Designing a nanobody against TsaE

The target was TsaE, a tRNA threonylcarbamoyladenosine biosynthesis protein from Bacteroidota, possibly represented here by a single domain: MDYSIEYDLDDIGELASTLVQKADSKVLLFYGEMGVGKTTLIKSMVKSMGGHVSATSPTFSLVNEYPVKDDLVYHFDFYRINDPLEALDIGFEDYLGSGHWIFIEWPDIIEVLLPDEVVKIFLNQGKNRSRALDLELVNSN

The starting binder was a nanobody of 115 residues: EVQLVESGGGLVQAGESLRLSCAASGSLAGASLVGWYRQPPGKQREGVAAIIGGRIRIYAESVKGRFAISKANAKNTVYLQMNSLRPEDTAVYYCKVERNEVDYWGQGTQVTVSS

The site combined the target's N-terminal strand, Met1 to Tyr7, with Asp11 in a loop, a helix face bearing Glu14, Leu15, Thr18, Gln21 and Lys22, and Asp134 on another strand. Residues are numbered sequentially along each chain, without an antibody numbering scheme. All structures and effects described here came from computation, and none was measured by experiment.

At the start, binder Arg57, Tyr59 and Glu61 made backbone hydrogen bonds to target Glu6, Ser4 and Asp2, the alternating pattern of paired strands. In the binder's CDR2, Ile58 rested against target Tyr3 and Ile5, Ile56 lay against Asp11, Glu14 and Leu15, and Arg55 formed a salt bridge with Asp11. Framework Lys64 touched target Ser4 and paired with Asp134. Each round began from the best design so far, and only improvements were carried forward.

Round 1 combined I58L and Y59R, and predicted binding was reduced. Binder Leu58 still met target Tyr3 and Ile5 and also reached Lys22, while Arg59 kept the backbone bond to Ser4 and added a salt bridge with Glu6. These added contacts did not explain the decline, and neither substitution could be blamed alone.

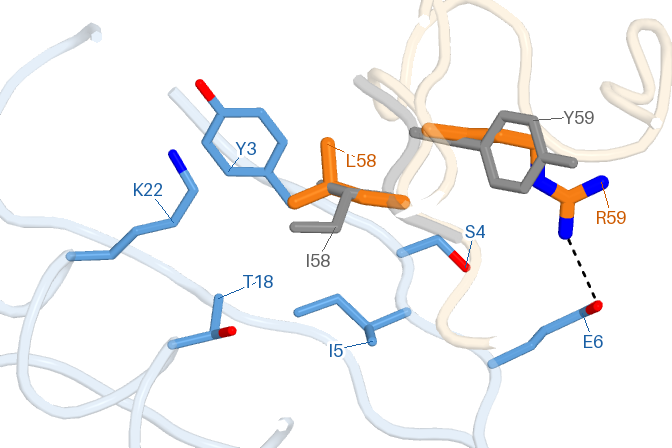
I58L and Y59R near target Tyr3, Ser4, Ile5, Glu6 and Lys22, with old side chains gray, new ones orange and target residues blue. These views use one predicted model apiece and draw its polar contacts as dashes; the text goes by what most predictions agree on, which may be fewer bonds.

Round 2 introduced I52L, R55K, I58Y and Y59H, a set strongly disfavored by the calculation. The nanobody could no longer be placed reliably on the target. A tyrosine may have been too bulky for the spot on target Tyr3 and Ile5 where Ile58 had sat, though any of the four changes could have contributed.

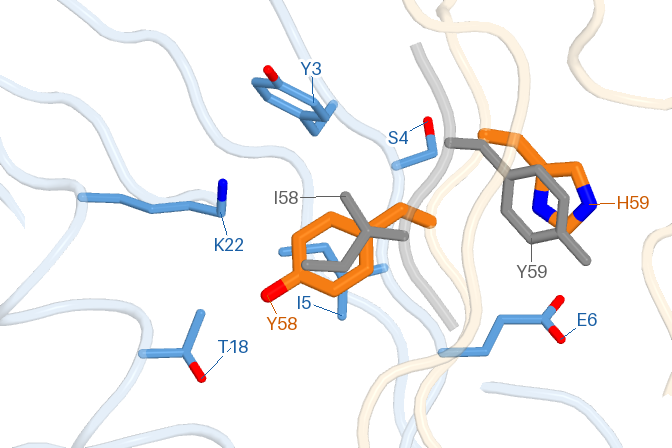
I58Y and Y59H beside target Tyr3, Ser4, Ile5 and Glu6.

In round 3, the single substitution I56T made predicted binding weaker. Binder Ile56 had lain against target Asp11, Glu14 and Leu15, whereas threonine leaned on Tyr7. Next door, Arg55 gained a salt bridge with target Asp8 and stopped packing against Asp11. Threonine is branched like isoleucine but smaller and polar, so it probably covered the start of the helix, including the nonpolar Leu15, less well.

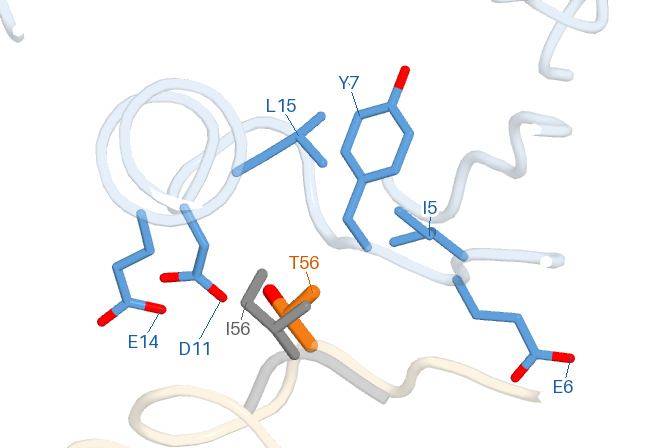
I56T among target Tyr7, Asp11, Glu14 and Leu15.

Round 4 tried R55K, I56G, R57I and Y59N, and the variant was far less likely to bind, by the model. No dependable arrangement of the complex emerged. Glycine removed the whole side chain that had met target Asp11, Glu14 and Leu15, and it tends to loosen a backbone. That was a plausible cause, although it was not tested separately.

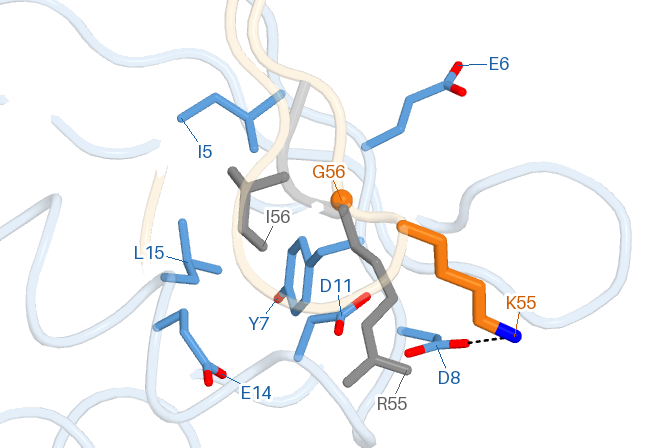
I56G and R55K with target Asp8, Asp11, Glu14 and Leu15.

Round 5 paired R55K with I58T and was far inferior by the score. The binder's position was again uncertain. Lysine kept the charge that had paired with target Asp11 but had a shorter reach, and threonine put a hydroxyl where isoleucine had faced Tyr3 and Ile5. Two modest changes may thus have disturbed two contacts at once.

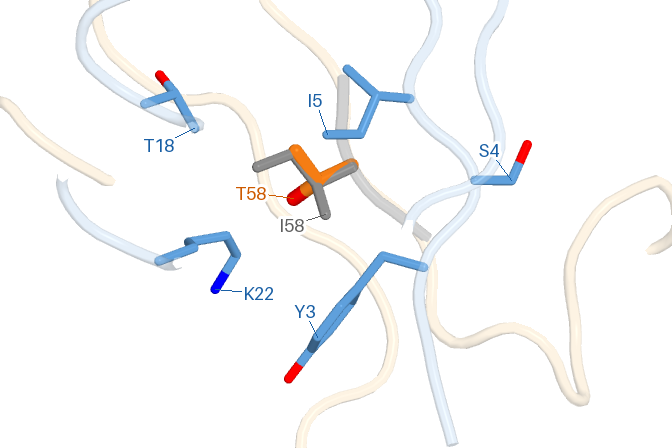
I58T, laid onto the earlier design's pose, near target Tyr3 and Ile5.

Round 6 brought R55N and R57K, and predicted binding was improved. Binder Asn55 gave up the salt bridge with target Asp11 and only grazed Glu6, Asp8 and Asp11. Lys57 kept the bond to Glu6, which ran through the backbone and so needed no arginine. The contacts offered no clear reason for the gain, but they showed that the salt bridge was dispensable in this pairing. This variant replaced the starting nanobody as the best design so far.

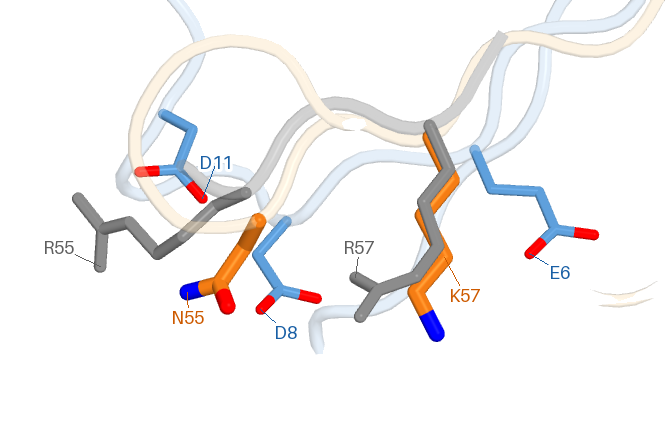
R55N and R57K facing target Glu6, Asp8 and Asp11.

In round 7, N55M was disfavored by the calculation. Methionine brushed target Glu6 and Asp11 and lost asparagine's faint contact with Asp8. So small a difference explained little, though a long nonpolar side chain was presumably a poorer neighbor for these acidic residues than a short amide.

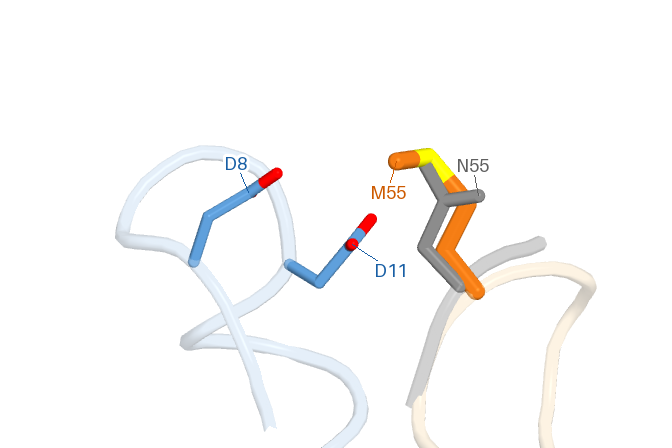
N55M beside target Asp8 and Asp11.

Round 8 tested I58E with Y59W, and predicted binding was weaker. Binder Glu58 stayed against target Tyr3 and Ile5 and formed a salt bridge with Lys22. Trp59 preserved the backbone bond to Ser4 and the packing on Glu6 that Tyr59 showed by then, and binder Glu61 gained a hydrogen bond to Ser4. One possible reading was that stripping water from a carboxylate beside a nonpolar patch cost more than the new bonds repaid, but the tryptophan could also have been responsible.

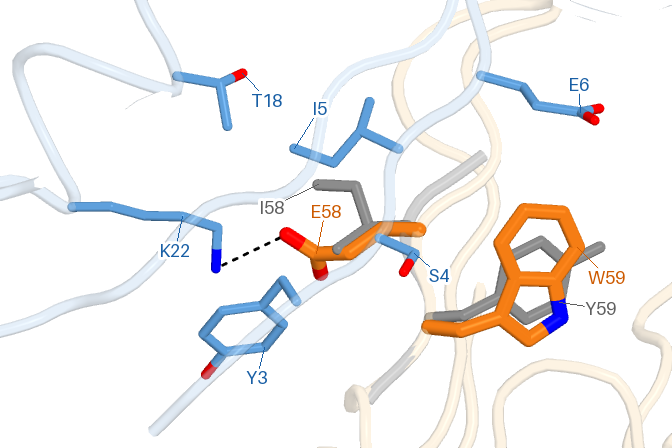
I58E and Y59W with target Tyr3, Ser4, Ile5, Glu6 and Lys22.

Round 9 made Y59A alone, which left the nanobody less likely to bind, by the model. The backbone bond to target Ser4 survived, but the packing against Glu6 went with the ring. This suggested that the side chain mattered too, either by covering part of the target strand or by favoring an extended backbone, which alanine does poorly.

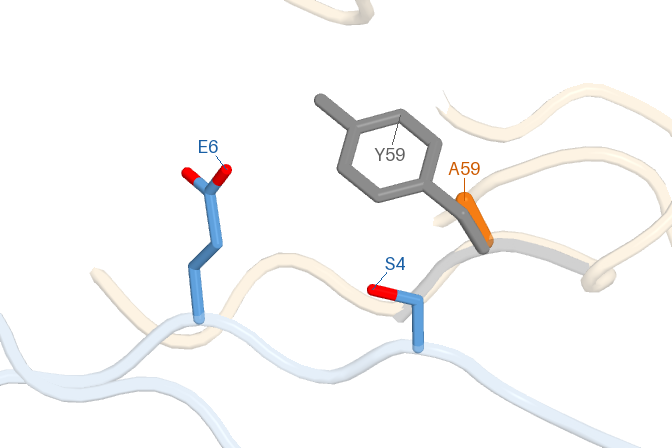
Y59A opposite target Ser4 and Glu6.

With I52V and G53Y in round 10, predicted binding was essentially unchanged. Binder Ile52 had lightly touched target Glu14 and Thr18, and valine retained only the touch on Thr18. Tyr53 settled against Glu14, which glycine had scarcely reached. A small loss and a small gain may have cancelled, or neither may have mattered. The pair was not kept.

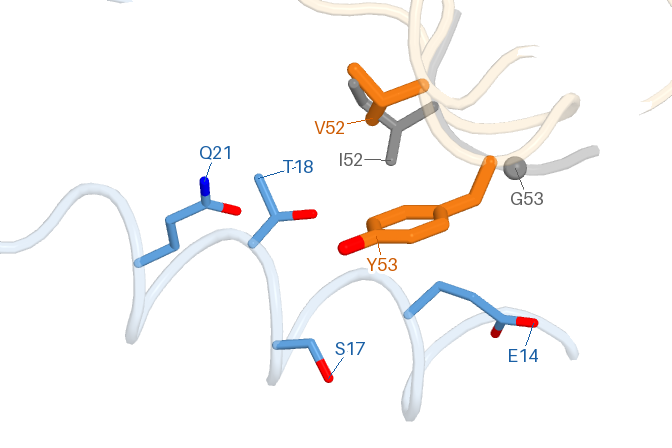
G53Y and I52V along target Glu14, Ser17, Thr18 and Gln21.

Round 11 combined S32K, G54D, Y59V and R99L, and the result was superior by the score. Binder Val59 held the backbone bond to target Ser4 and packed against that residue instead of Glu6. In the framework, Ala60 came to rest on target Tyr3, and Lys64 exchanged its salt bridge with Asp134 for a hydrogen bond to Ser4. Lys32 in CDR1 just reached target Ser17 and Gln21, while Asp54 in CDR2 and Leu99 in CDR3 made no lasting contact. Valine favors strands and may have helped the pairing where alanine had not, but the credit could not be divided. All four substitutions entered the best design so far.

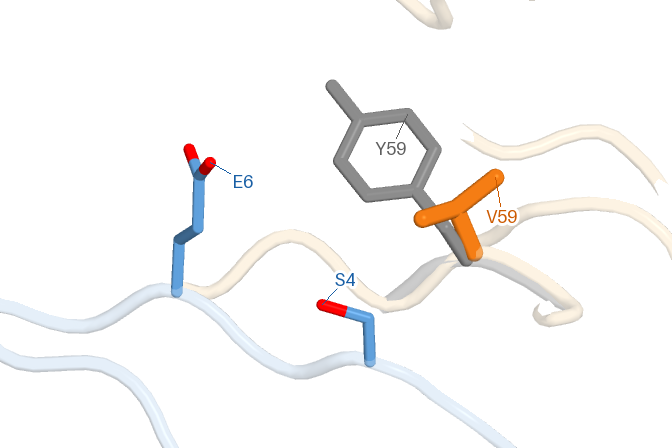
Y59V opposite target Ser4 and Glu6.

Round 12 applied I52L, I56V, K57S and I58A, and predicted binding was greatly reduced. The model found no trustworthy placement. Beforehand, binder Ile52 had been seated on target Glu14 and Thr18, Ile56 on Tyr7, Asp11, Glu14 and Leu15, and Ile58 on Tyr3 and Ile5. Reshaping one isoleucine and trimming two probably removed too much of this packing, with an unknown share due to Ser57.

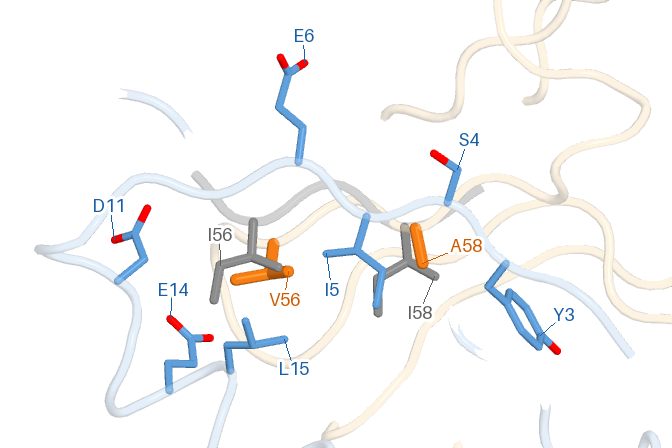
I56V and I58A with target Tyr3, Ile5, Asp11, Glu14 and Leu15.

In round 13, N55Q made predicted binding much weaker. Binder Asn55 had by then acquired a hydrogen bond to target Asp11, and with glutamine the complex could not be modelled with confidence. The same amide on a chain one carbon longer may have missed that geometry. One hydrogen bond hardly accounted for so large an effect, however, especially as arginine and methionine had allowed a defined complex in earlier backgrounds.

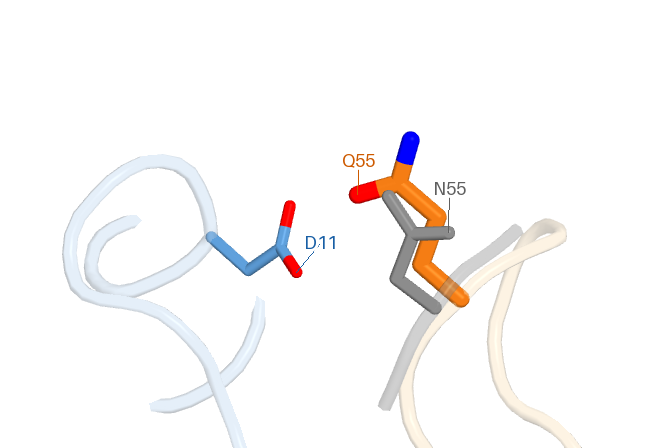
N55Q beside target Asp11.

Round 14 joined N55A to K57G, and the calculation strongly disfavored the pair, giving no settled binding mode. Alanine could not supply a side-chain hydrogen bond to target Asp11. Glycine could in principle keep the backbone bond to Glu6, but its flexibility may have unsettled the strand, and it removed a positive charge near an acidic surface.

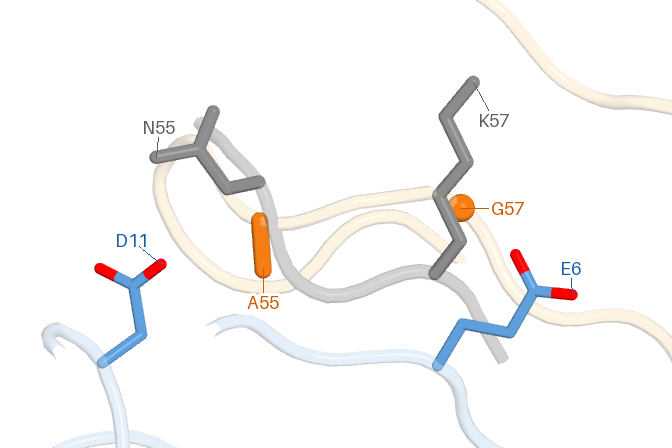
K57G and N55A, laid onto the earlier design's pose, near target Glu6 and Asp11.

Round 15 made the single substitution I58V, and predicted binding was stronger. Binder Val58 covered target Tyr3 and Ile5 as isoleucine had, while neighboring Val59 lost its packing on Ser4. The contacts alone did not explain the gain. Valine remained nonpolar and branched at the beta carbon, and being one carbon smaller it may have fitted more easily against the strand. It was carried forward.

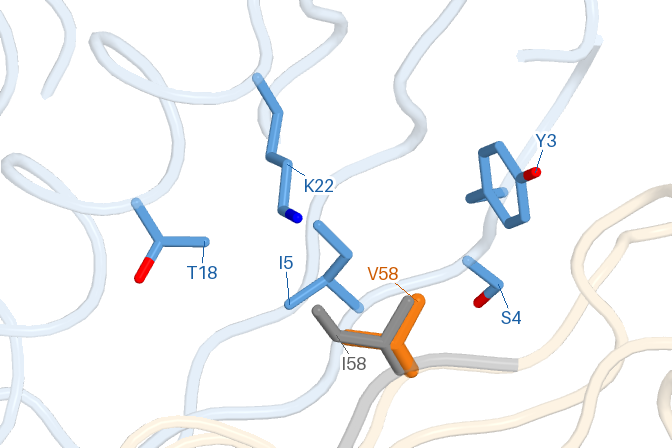
I58V with target Tyr3, Ile5, Thr18 and Lys22.

Round 16 introduced I52D, G53D, K57F and E98Y, and the variant was far inferior by the score, with no reliable bound structure. The two aspartates would have put negative charge near target Glu14, one of them replacing the isoleucine that had rested on Glu14 and Thr18. In CDR3, Tyr98 could not reproduce the salt bridge from Glu98 to target Lys22. Repulsion and lost contacts were both plausible causes.

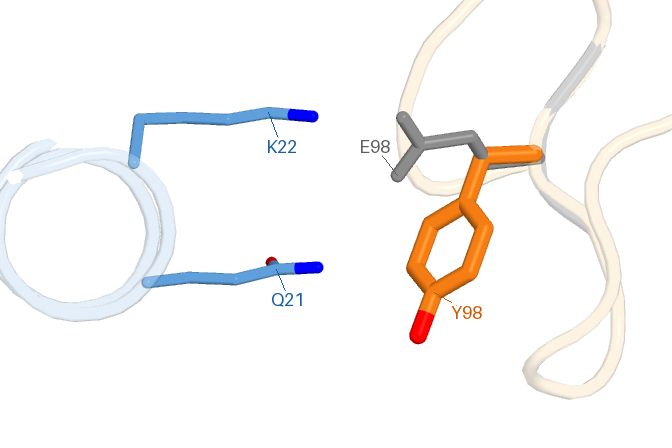
E98Y, laid onto the earlier design's pose, near target Gln21 and Lys22.

The best design overall came from round 15 and carried S32K, G54D, R55N, R57K, I58V, Y59V and R99L. Its predicted binding was much stronger than that of the start, and its interface was modelled with confidence. Its sequence was: EVQLVESGGGLVQAGESLRLSCAASGSLAGAKLVGWYRQPPGKQREGVAAIIGDNIKVVAESVKGRFAISKANAKNTVYLQMNSLRPEDTAVYYCKVELNEVDYWGQGTQVTVSS

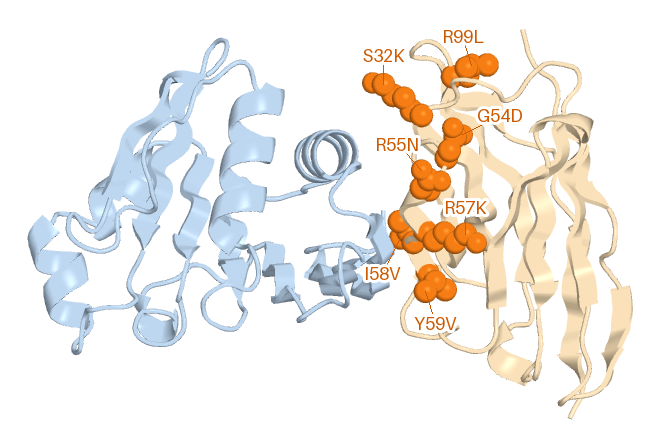
The whole final complex, with the target pale blue, the binder pale orange and side chains that differ from the start as orange spheres.

The predictions favored a binder that paired with the target's first strand, through backbone bonds from binder positions 57, 59 and 61 to Glu6, Ser4 and Asp2. Along that stretch they favored a compact, nonpolar valine at 58 against target Tyr3 and Ile5, while lysine at 57 and valine at 59 were supported only as parts of combined changes. Toward the helix, they preferred isoleucine to the more polar threonine at 56, and a short asparagine to methionine or glutamine at 55, beside target Asp11. The final model also placed binder Ile52 on target Glu14 and Thr18, Glu46 on Met1, Ala60 on Tyr3, Lys64 on Ser4 and Glu98 in a salt bridge with Lys22.

The calculation disfavored alanine at binder position 59, along with combinations that put glycine at 56 or 57, polar or bulky residues at 58, or acids at 52 and 53, or that trimmed several packing residues together. Every variant whose substitutions added a salt bridge was inferior by the score, so the predictions appeared to favor strand pairing and closely fitted nonpolar side chains over extra charge pairs.